# Designing a minibinder against a Neisseria CDI immunity protein

The target was a CDI immunity protein domain-containing protein from an unclassified Neisseria.

Target sequence: MFIQNKLTYKKTNILNYKLIEFNEMPSFLEITIIEYLNRIYLDGYFLQAIQKLMQQYGDFSIEGCYGYYPDWESPYQEMHFHNGLVCFAVCYDDEDHRVYLTERQFFRYAKEACLRFIELHPEHRDFVMNIVDNWKPKYPDKFPD

Starting binder sequence: VSERTLREAVRLAKRLVREQDPERASGLEVDEVKAESNERLGITIIEVVLISGDGTIYRAFLLVNRRGRWNLLQLSRLPPDWRRRR

A model of the two together, with the target as the first chain:
Amino acid sequence: MFIQNKLTYKKTNILNYKLIEFNEMPSFLEITIIEYLNRIYLDGYFLQAIQKLMQQYGDFSIEGCYGYYPDWESPYQEMHFHNGLVCFAVCYDDEDHRVYLTERQFFRYAKEACLRFIELHPEHRDFVMNIVDNWKPKYPDKFPD
Amino acid sequence: VSERTLREAVRLAKRLVREQDPERASGLEVDEVKAESNERLGITIIEVVLISGDGTIYRAFLLVNRRGRWNLLQLSRLPPDWRRRR
């Protein structure tokens, strides 16, 4: 199923309006990937983002939140990084905080976000679980653990 | 991390809790403040735990950058048994 329209979420107050919550002082890698997922969700793009990133191995970005795979054919040097990694960046007041996760690290955070999303939006369970259950890394022999 | 930065984090956390949960957010007292800085990235992350007069527990994670700009990373109401784990 192709999703082109922005899905609208009912806004709640900011208390508990997160897909992934910090349980202890987060690492800077954790801040970046969690902030990416939470900001994409807050803006109503979560389904489009997981379809792009997890099913199509494509890029998904909004203002201040960037997620992309390496692309060695790109004229942009920032796209030239090791196959088997996925790059995420979040902008804090004009400064991008960029991290690189293995595909399996990304999946661990993305799956947690997907399961939480289904709890909040059970009408999307089949779409989301199809993506999660069929996910595999683009480069399965890179960073196997 | 400077004492002034920690006081500002507490002030901001209290303001945010009062704005978001005004029915429970009376008599907010600080239970815990933790901070961790990354000097290369120029950011500080601050955890603030607040307890209201009725015993409601809140936790905020804040980020402040080198230019003094604040971002809210997370604001949560914690379960009542959270105190037993300090």

All structures here were modeled, so read every effect on binding as a prediction, not a measurement.

## Step 1: p.Asn71Val

With p.Asn71Val in the binder's fourth strand, predicted affinity held steady. Valine lay against target Tyr92, as asparagine had, while binder Arg69, Leu73 and Leu75 each lost a contact. The starting design was retained.

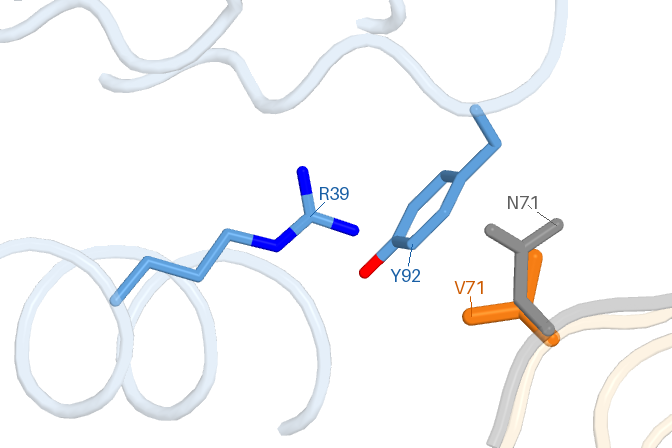
The p.Asn71Val site with target Arg39 and Tyr92, showing the old side chain in gray, the new one in orange and target residues in blue. Throughout, dashed lines are the polar contacts of just the one model drawn; a bond that most other predictions lack is treated as absent in the text.

## Step 2: p.Gln74Lys

Predicted affinity fell sharply with p.Gln74Lys, and it was discarded. The fourth-strand glutamine had rested against target Glu21 and Phe22 and hydrogen-bonded to the Phe22 backbone. The lysine variant could not be placed reliably, suggesting that a neutral amide suited this loop better than a positive charge, despite the nearby glutamate.

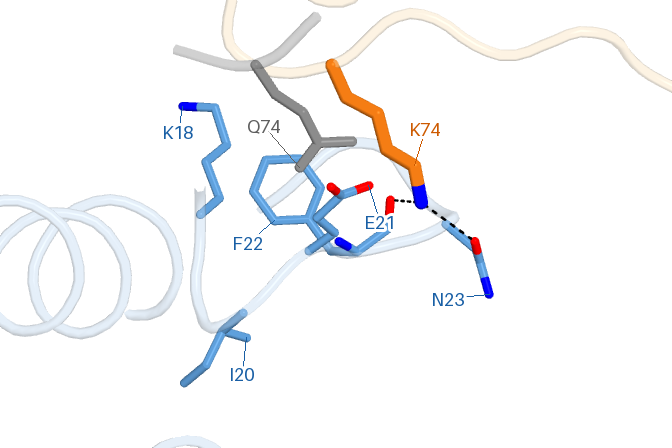
The p.Gln74Lys site beside target Glu21 and Phe22.

## Step 3: p.Leu75Lys

The neighboring substitution, p.Leu75Lys, lowered predicted affinity and was dropped. Leucine had nestled against Ile14 and Leu15 on a target helix. With lysine, the binding arrangement became uncertain, plausibly because a charged group is a poor partner for hydrophobic side chains.

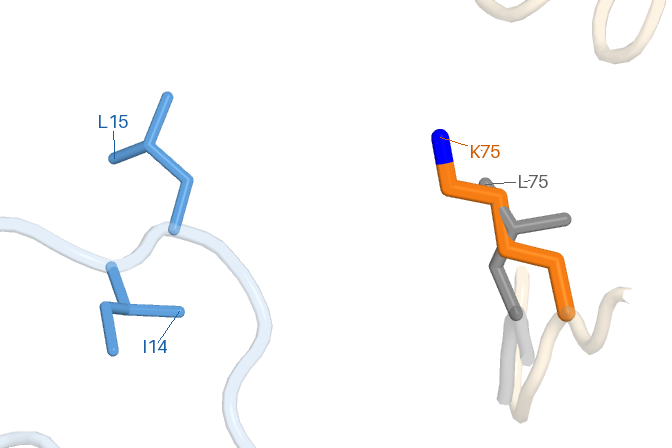
The p.Leu75Lys site with target Ile14 and Leu15.

## Step 4: p.Ser76Thr

Further along the strand, p.Ser76Thr left predicted affinity about the same and was not kept. Both serine and threonine only grazed target Leu15 and Glu21, so the extra methyl group apparently had little to engage.

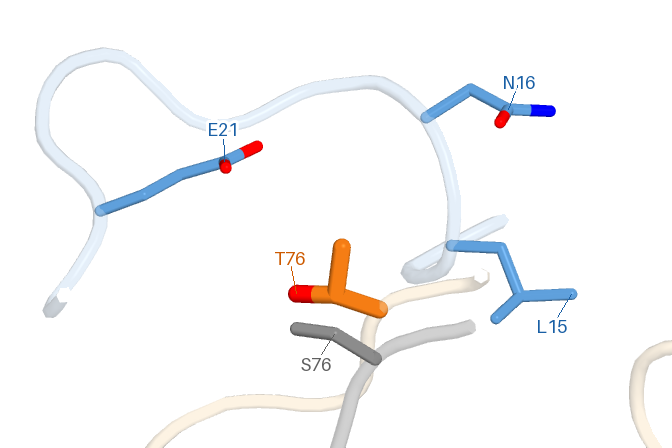
The p.Ser76Thr site near target Leu15, Asn16 and Glu21.

## Step 5: p.Ser37His and p.Ile45Ala

When p.Ser37His in the first strand was paired with p.Ile45Ala in the second, predicted affinity fell. Histidine merely brushed target Phe28, where serine had made no lasting contact. Isoleucine had reached target Met25 and Ile31, whereas alanine met Phe28 instead. Reduced hydrophobic bulk was a likely cost, though neither substitution was tested alone. Both were rejected.

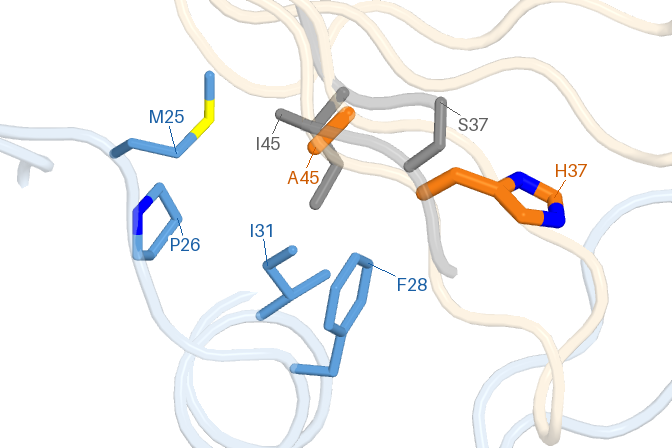
The p.Ile45Ala and p.Ser37His sites with target Met25, Phe28 and Ile31.

## Step 6: p.Glu36Leu and p.Phe61Tyr

Together, p.Glu36Leu and p.Phe61Tyr scarcely moved predicted affinity. In the first strand, leucine kept the contact with target Met25 and added Phe28. In the third, tyrosine covered target Phe22, Glu24, Met25 and Pro26 like phenylalanine, adding hydrogen bonds to the Glu24 and Met25 backbone. These extra contacts brought no clear benefit, and the starting design stayed.

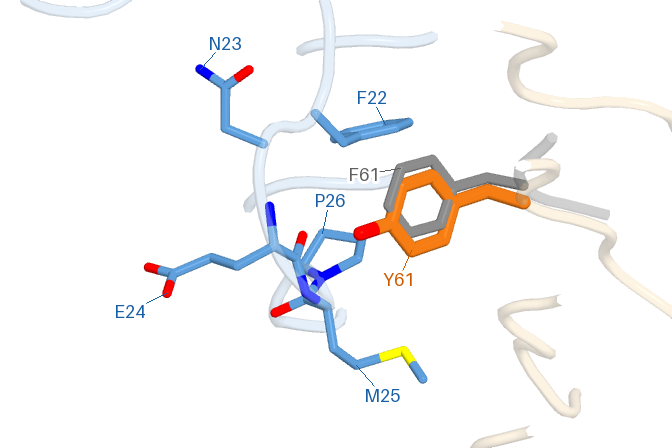
The p.Phe61Tyr site along the target loop from Phe22 to Pro26.

## Step 7: p.Leu41Ile and p.Leu63Arg

Predicted affinity rose with p.Leu41Ile and p.Leu63Arg, making this the best design so far. Loop residue 41 still touched target Phe28, and third-strand residue 63 still touched target Tyr92. The binder repositioned, however, and its Asn65 gained a hydrogen bond to target Glu95. Arginine may have suited the acidic surroundings of Tyr92, but the credit belonged to the pair.

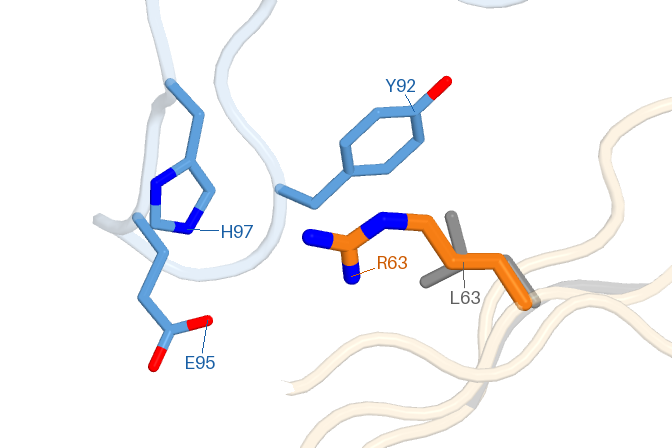
The p.Leu63Arg site with target Tyr92, Glu95 and His97.

## Step 8: p.Phe61Tyr and p.Asn65Phe

Combining p.Phe61Tyr with p.Asn65Phe, both in the third strand, caused a steep fall in predicted affinity, and neither was kept. Tyrosine preserved the old ring's contacts and hydrogen-bonded to the target's Glu24 backbone. Phenylalanine at 65 leaned on target Tyr92 and Glu95 but could not replace asparagine's hydrogen bond to Glu95, and the binder shifted. Since Tyr61 had been tolerated in step 6, position 65 was the likelier cause.

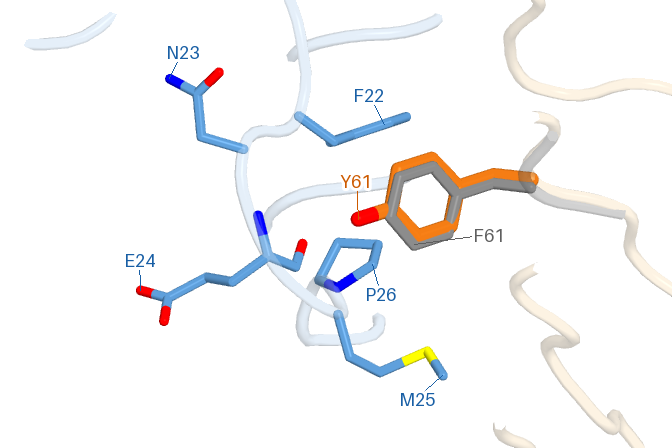
The p.Phe61Tyr site with target Phe22, Glu24, Met25 and Pro26.

## Step 9: p.Asn71Val

Applied to the step 7 design, p.Asn71Val raised predicted affinity and was carried forward. Valine again simply took over the contact with target Tyr92. Nearby, binder Arg63 gained a salt bridge to target Glu35 and a hydrogen bond to the Val90 backbone, while binder Asn65 bonded to target Asp93. Valine favors strands and may have helped position these neighbors. The contrast with step 1 showed that a substitution's effect can depend on its background.

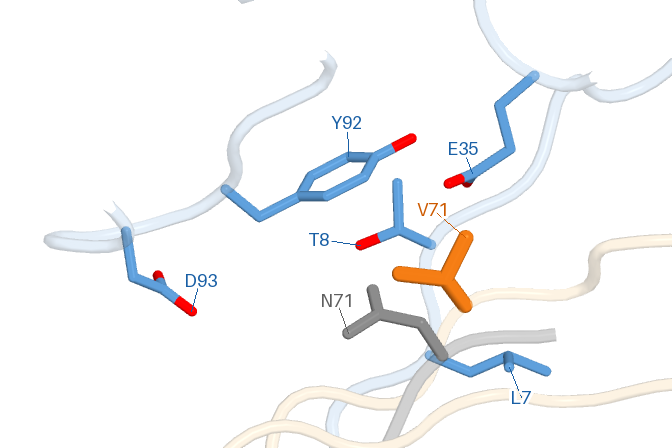
The p.Asn71Val site with target Glu35, Tyr92 and Asp93.

## Step 10: p.Ala35Ile and p.Arg69Glu

A large fall in predicted affinity followed p.Ala35Ile and p.Arg69Glu, so both were discarded. First-strand residue 35 remained at the fringe of target Met25. In the fourth strand, arginine had hydrogen-bonded to target Thr8, lain against Tyr92 and formed a salt bridge with Asp93; glutamate only skimmed target Lys6. Placing a negative charge near Asp93 was the more plausible culprit.

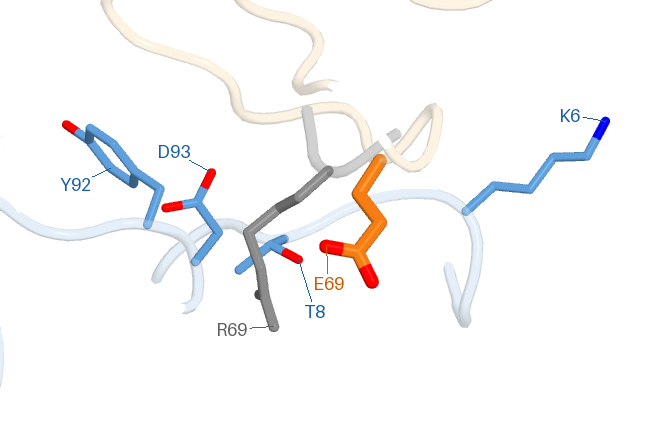
The p.Arg69Glu site with target Lys6, Thr8, Tyr92 and Asp93.

## Step 11: p.Phe61Asn and p.Trp70Asp

With p.Phe61Asn and p.Trp70Asp, predicted affinity fell heavily, and the pair was rejected. Phenylalanine had covered target Phe22, Glu24 and Pro26. The fourth-strand tryptophan had touched target Leu7 while its backbone paired with Lys6 and Thr8. No dependable complex emerged, probably because small polar residues replaced large aromatic ones, though their shares could not be separated.

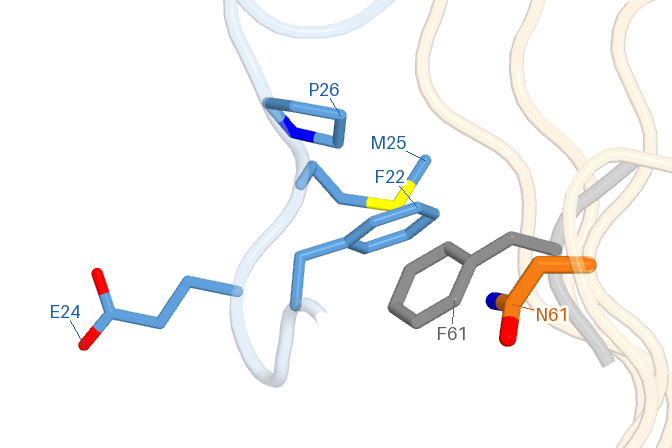
The p.Phe61Asn site with target Phe22, Glu24 and Pro26.

## Step 12: p.Glu47Arg and p.Arg69Leu

The pair p.Glu47Arg and p.Arg69Leu brought a rise in predicted affinity and became the best design so far. Second-strand Glu47 had hardly reached target Met25, but arginine formed a salt bridge with target Glu24. Leu69 kept the contact with target Tyr92 while giving up Thr8 and Asp93. The binder settled differently, with its Arg59 pairing with target Glu21 and its Arg67 with Asp93. Better charge matching may explain the gain, and Arg69 itself proved replaceable.

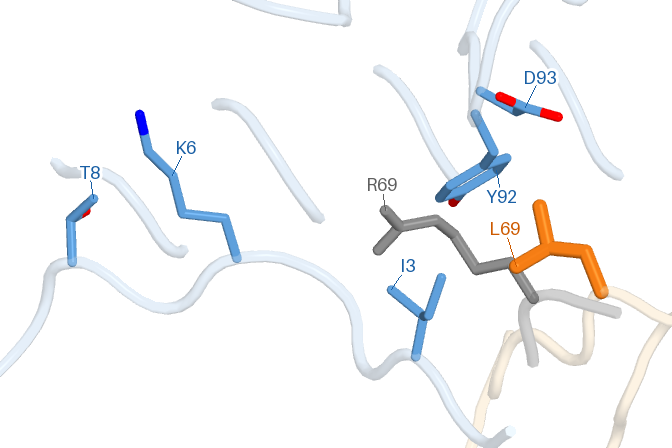
The p.Arg69Leu site with target Thr8, Tyr92 and Asp93.

## Step 13: p.Asp54Glu

Predicted affinity was essentially unchanged by p.Asp54Glu, which was not adopted. This binder loop position made no sustained contact with the target in either form, and the substitution preserved its charge.

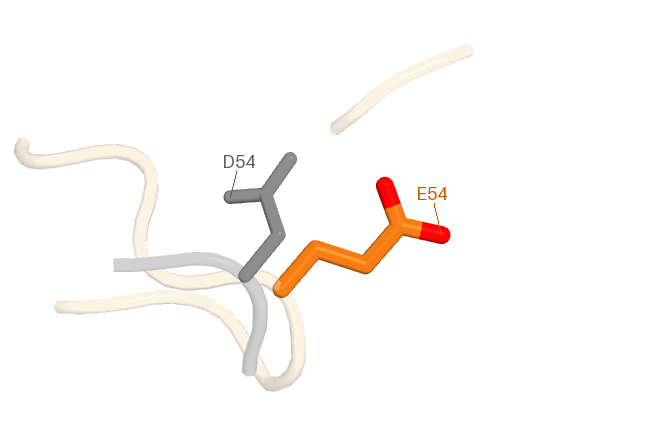
The p.Asp54Glu site, with no target residue near enough to draw.

## Step 14: p.Asp21Ser

In the loop after the binder's first helix, p.Asp21Ser made predicted affinity fall and was set aside. Aspartate had rested against target Leu15, which the smaller serine hardly reached. That loss seemingly outweighed new contacts from binder Leu16 and Leu72 to target Ile3.

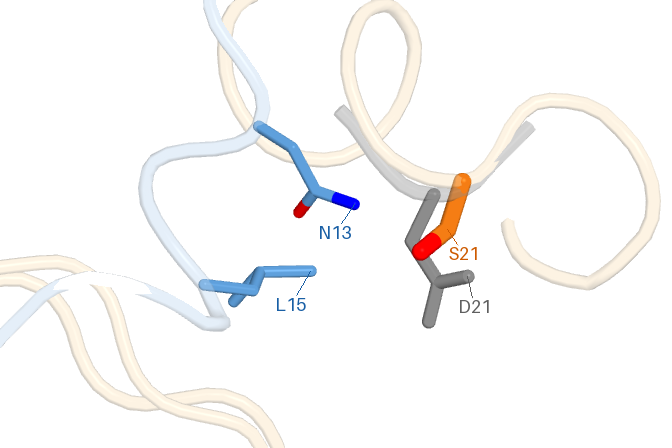
The p.Asp21Ser site with target Asn13 and Leu15.

## Step 15: p.Leu69Phe and p.Leu73Thr

Predicted affinity fell under the fourth-strand substitutions p.Leu69Phe and p.Leu73Thr, and neither survived. Residue 69 traded target Tyr92 for Asp93, a poor match for a nonpolar ring. Threonine retained leucine's contacts with target Phe22 and Ile31 and added Glu35, but offered less hydrophobic surface. Binder Arg47 and Arg67 lost salt bridges, and Arg63 switched from target Glu95 to Glu35, so the cost may have been widely spread.

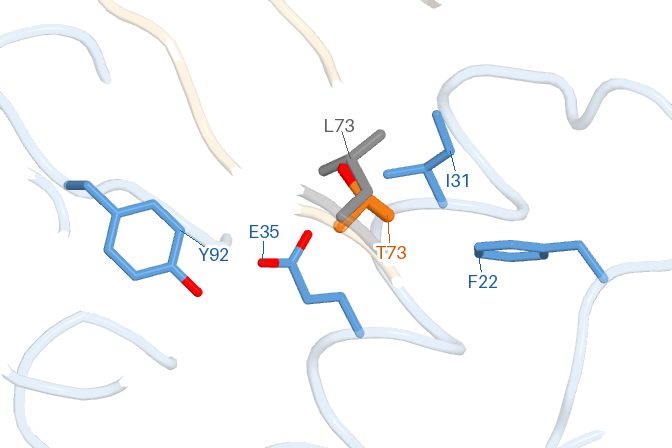
The p.Leu73Thr site with target Phe22, Ile31 and Glu35.

## Step 16: p.Glu36Asn and p.Trp70Phe

Introducing p.Glu36Asn with p.Trp70Phe lowered predicted affinity, so the step 12 design stood. Residue 36 still touched target Met25. Trp70 no longer had a stable target contact in that design, whereas Phe70 paired its backbone with target Thr8. The fall may instead have reflected indirect losses: binder Gln20's hydrogen bond to the target's Ile14 backbone, and binder Leu69's contact with target Tyr92.

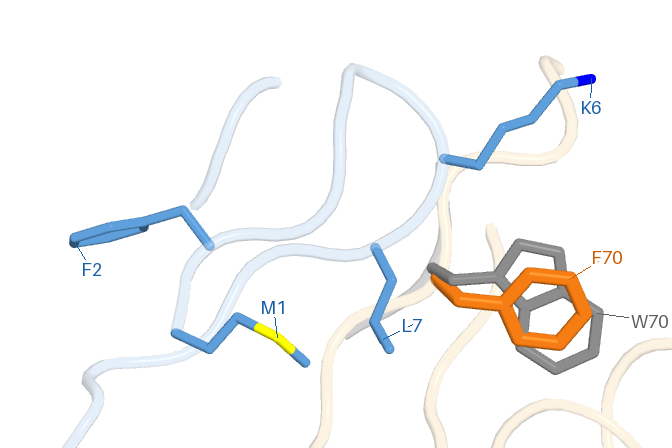
The p.Trp70Phe site near target Phe2, Lys6 and Leu7.

## Step 17: p.Trp70Leu and p.Ser76Trp

With p.Trp70Leu and p.Ser76Trp, predicted affinity fell markedly, and both were rejected. Neither residue at position 70 engaged the target steadily. Ser76 had by now gained a hydrogen bond to target Glu21, which tryptophan exchanged for contact with Asn16, Lys18 and Glu21. Binder Arg63, Asn65 and Arg67 also lost polar links to target Asp94 or Glu95. The bulky ring may have unsettled the interface, or Trp70 may have supported the binder's own fold.

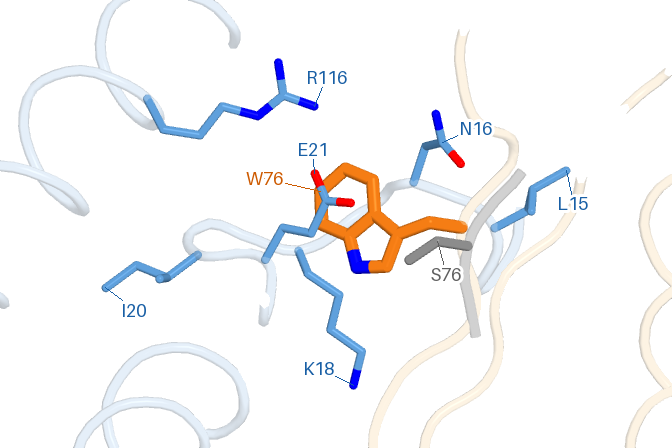
The p.Ser76Trp site with target Asn16, Lys18 and Glu21.

## The final design

The best design overall came from step 12 and carried p.Leu41Ile, p.Glu47Arg, p.Leu63Arg, p.Arg69Leu and p.Asn71Val. Its predicted affinity was far above that of the start, and its interface was modeled with confidence.

Final binder sequence: VSERTLREAVRLAKRLVREQDPERASGLEVDEVKAESNERIGITIIRVVLISGDGTIYRAFLRVNRRGLWVLLQLSRLPPDWRRRR

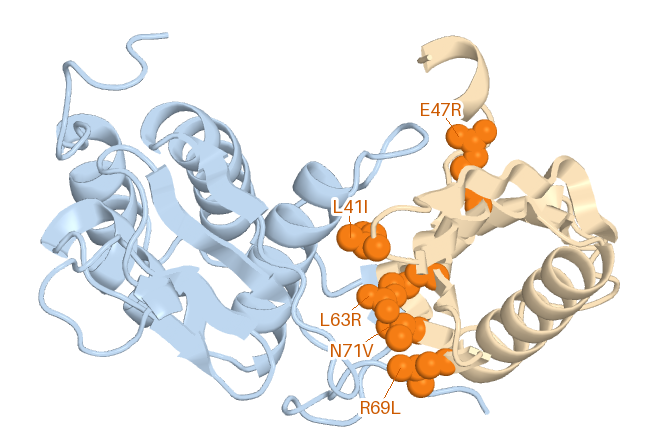
The whole final complex, with the target in pale blue, the binder in pale orange and the substituted side chains as orange spheres.

## What this target wants from a binder

The predictions favored a hydrophobic sheet face. Binder Ile41, Ile43, Ile45 and Leu73 covered the target's Phe28 and Ile31 patch, aromatic Phe61 lay along the Phe22 to Pro26 loop, and aliphatic Leu69 and Val71 met Tyr92. Binder Leu75, alongside Gln20 and Asp21, engaged target Leu15.

Around that face, they favored arginines opposite the target's acidic loops: 47 and 86 with Glu24, 59 with Glu21, 63 with Glu95, and 67 with Asp93 and Asp94. Neutral polar side chains supplied hydrogen bonds, from Gln20 and Gln74 to the target backbone, Asn65 to Glu95, and Ser76 to Glu21.

The clearest things to avoid were lysine at binder position 74 or 75 and serine at 21, each predicted to weaken binding on its own. Paired substitutions also cautioned, less directly, against glutamate at 69, bulky aromatics at 65 or 76, smaller residues at 45, 61 or 73, and replacing Trp70.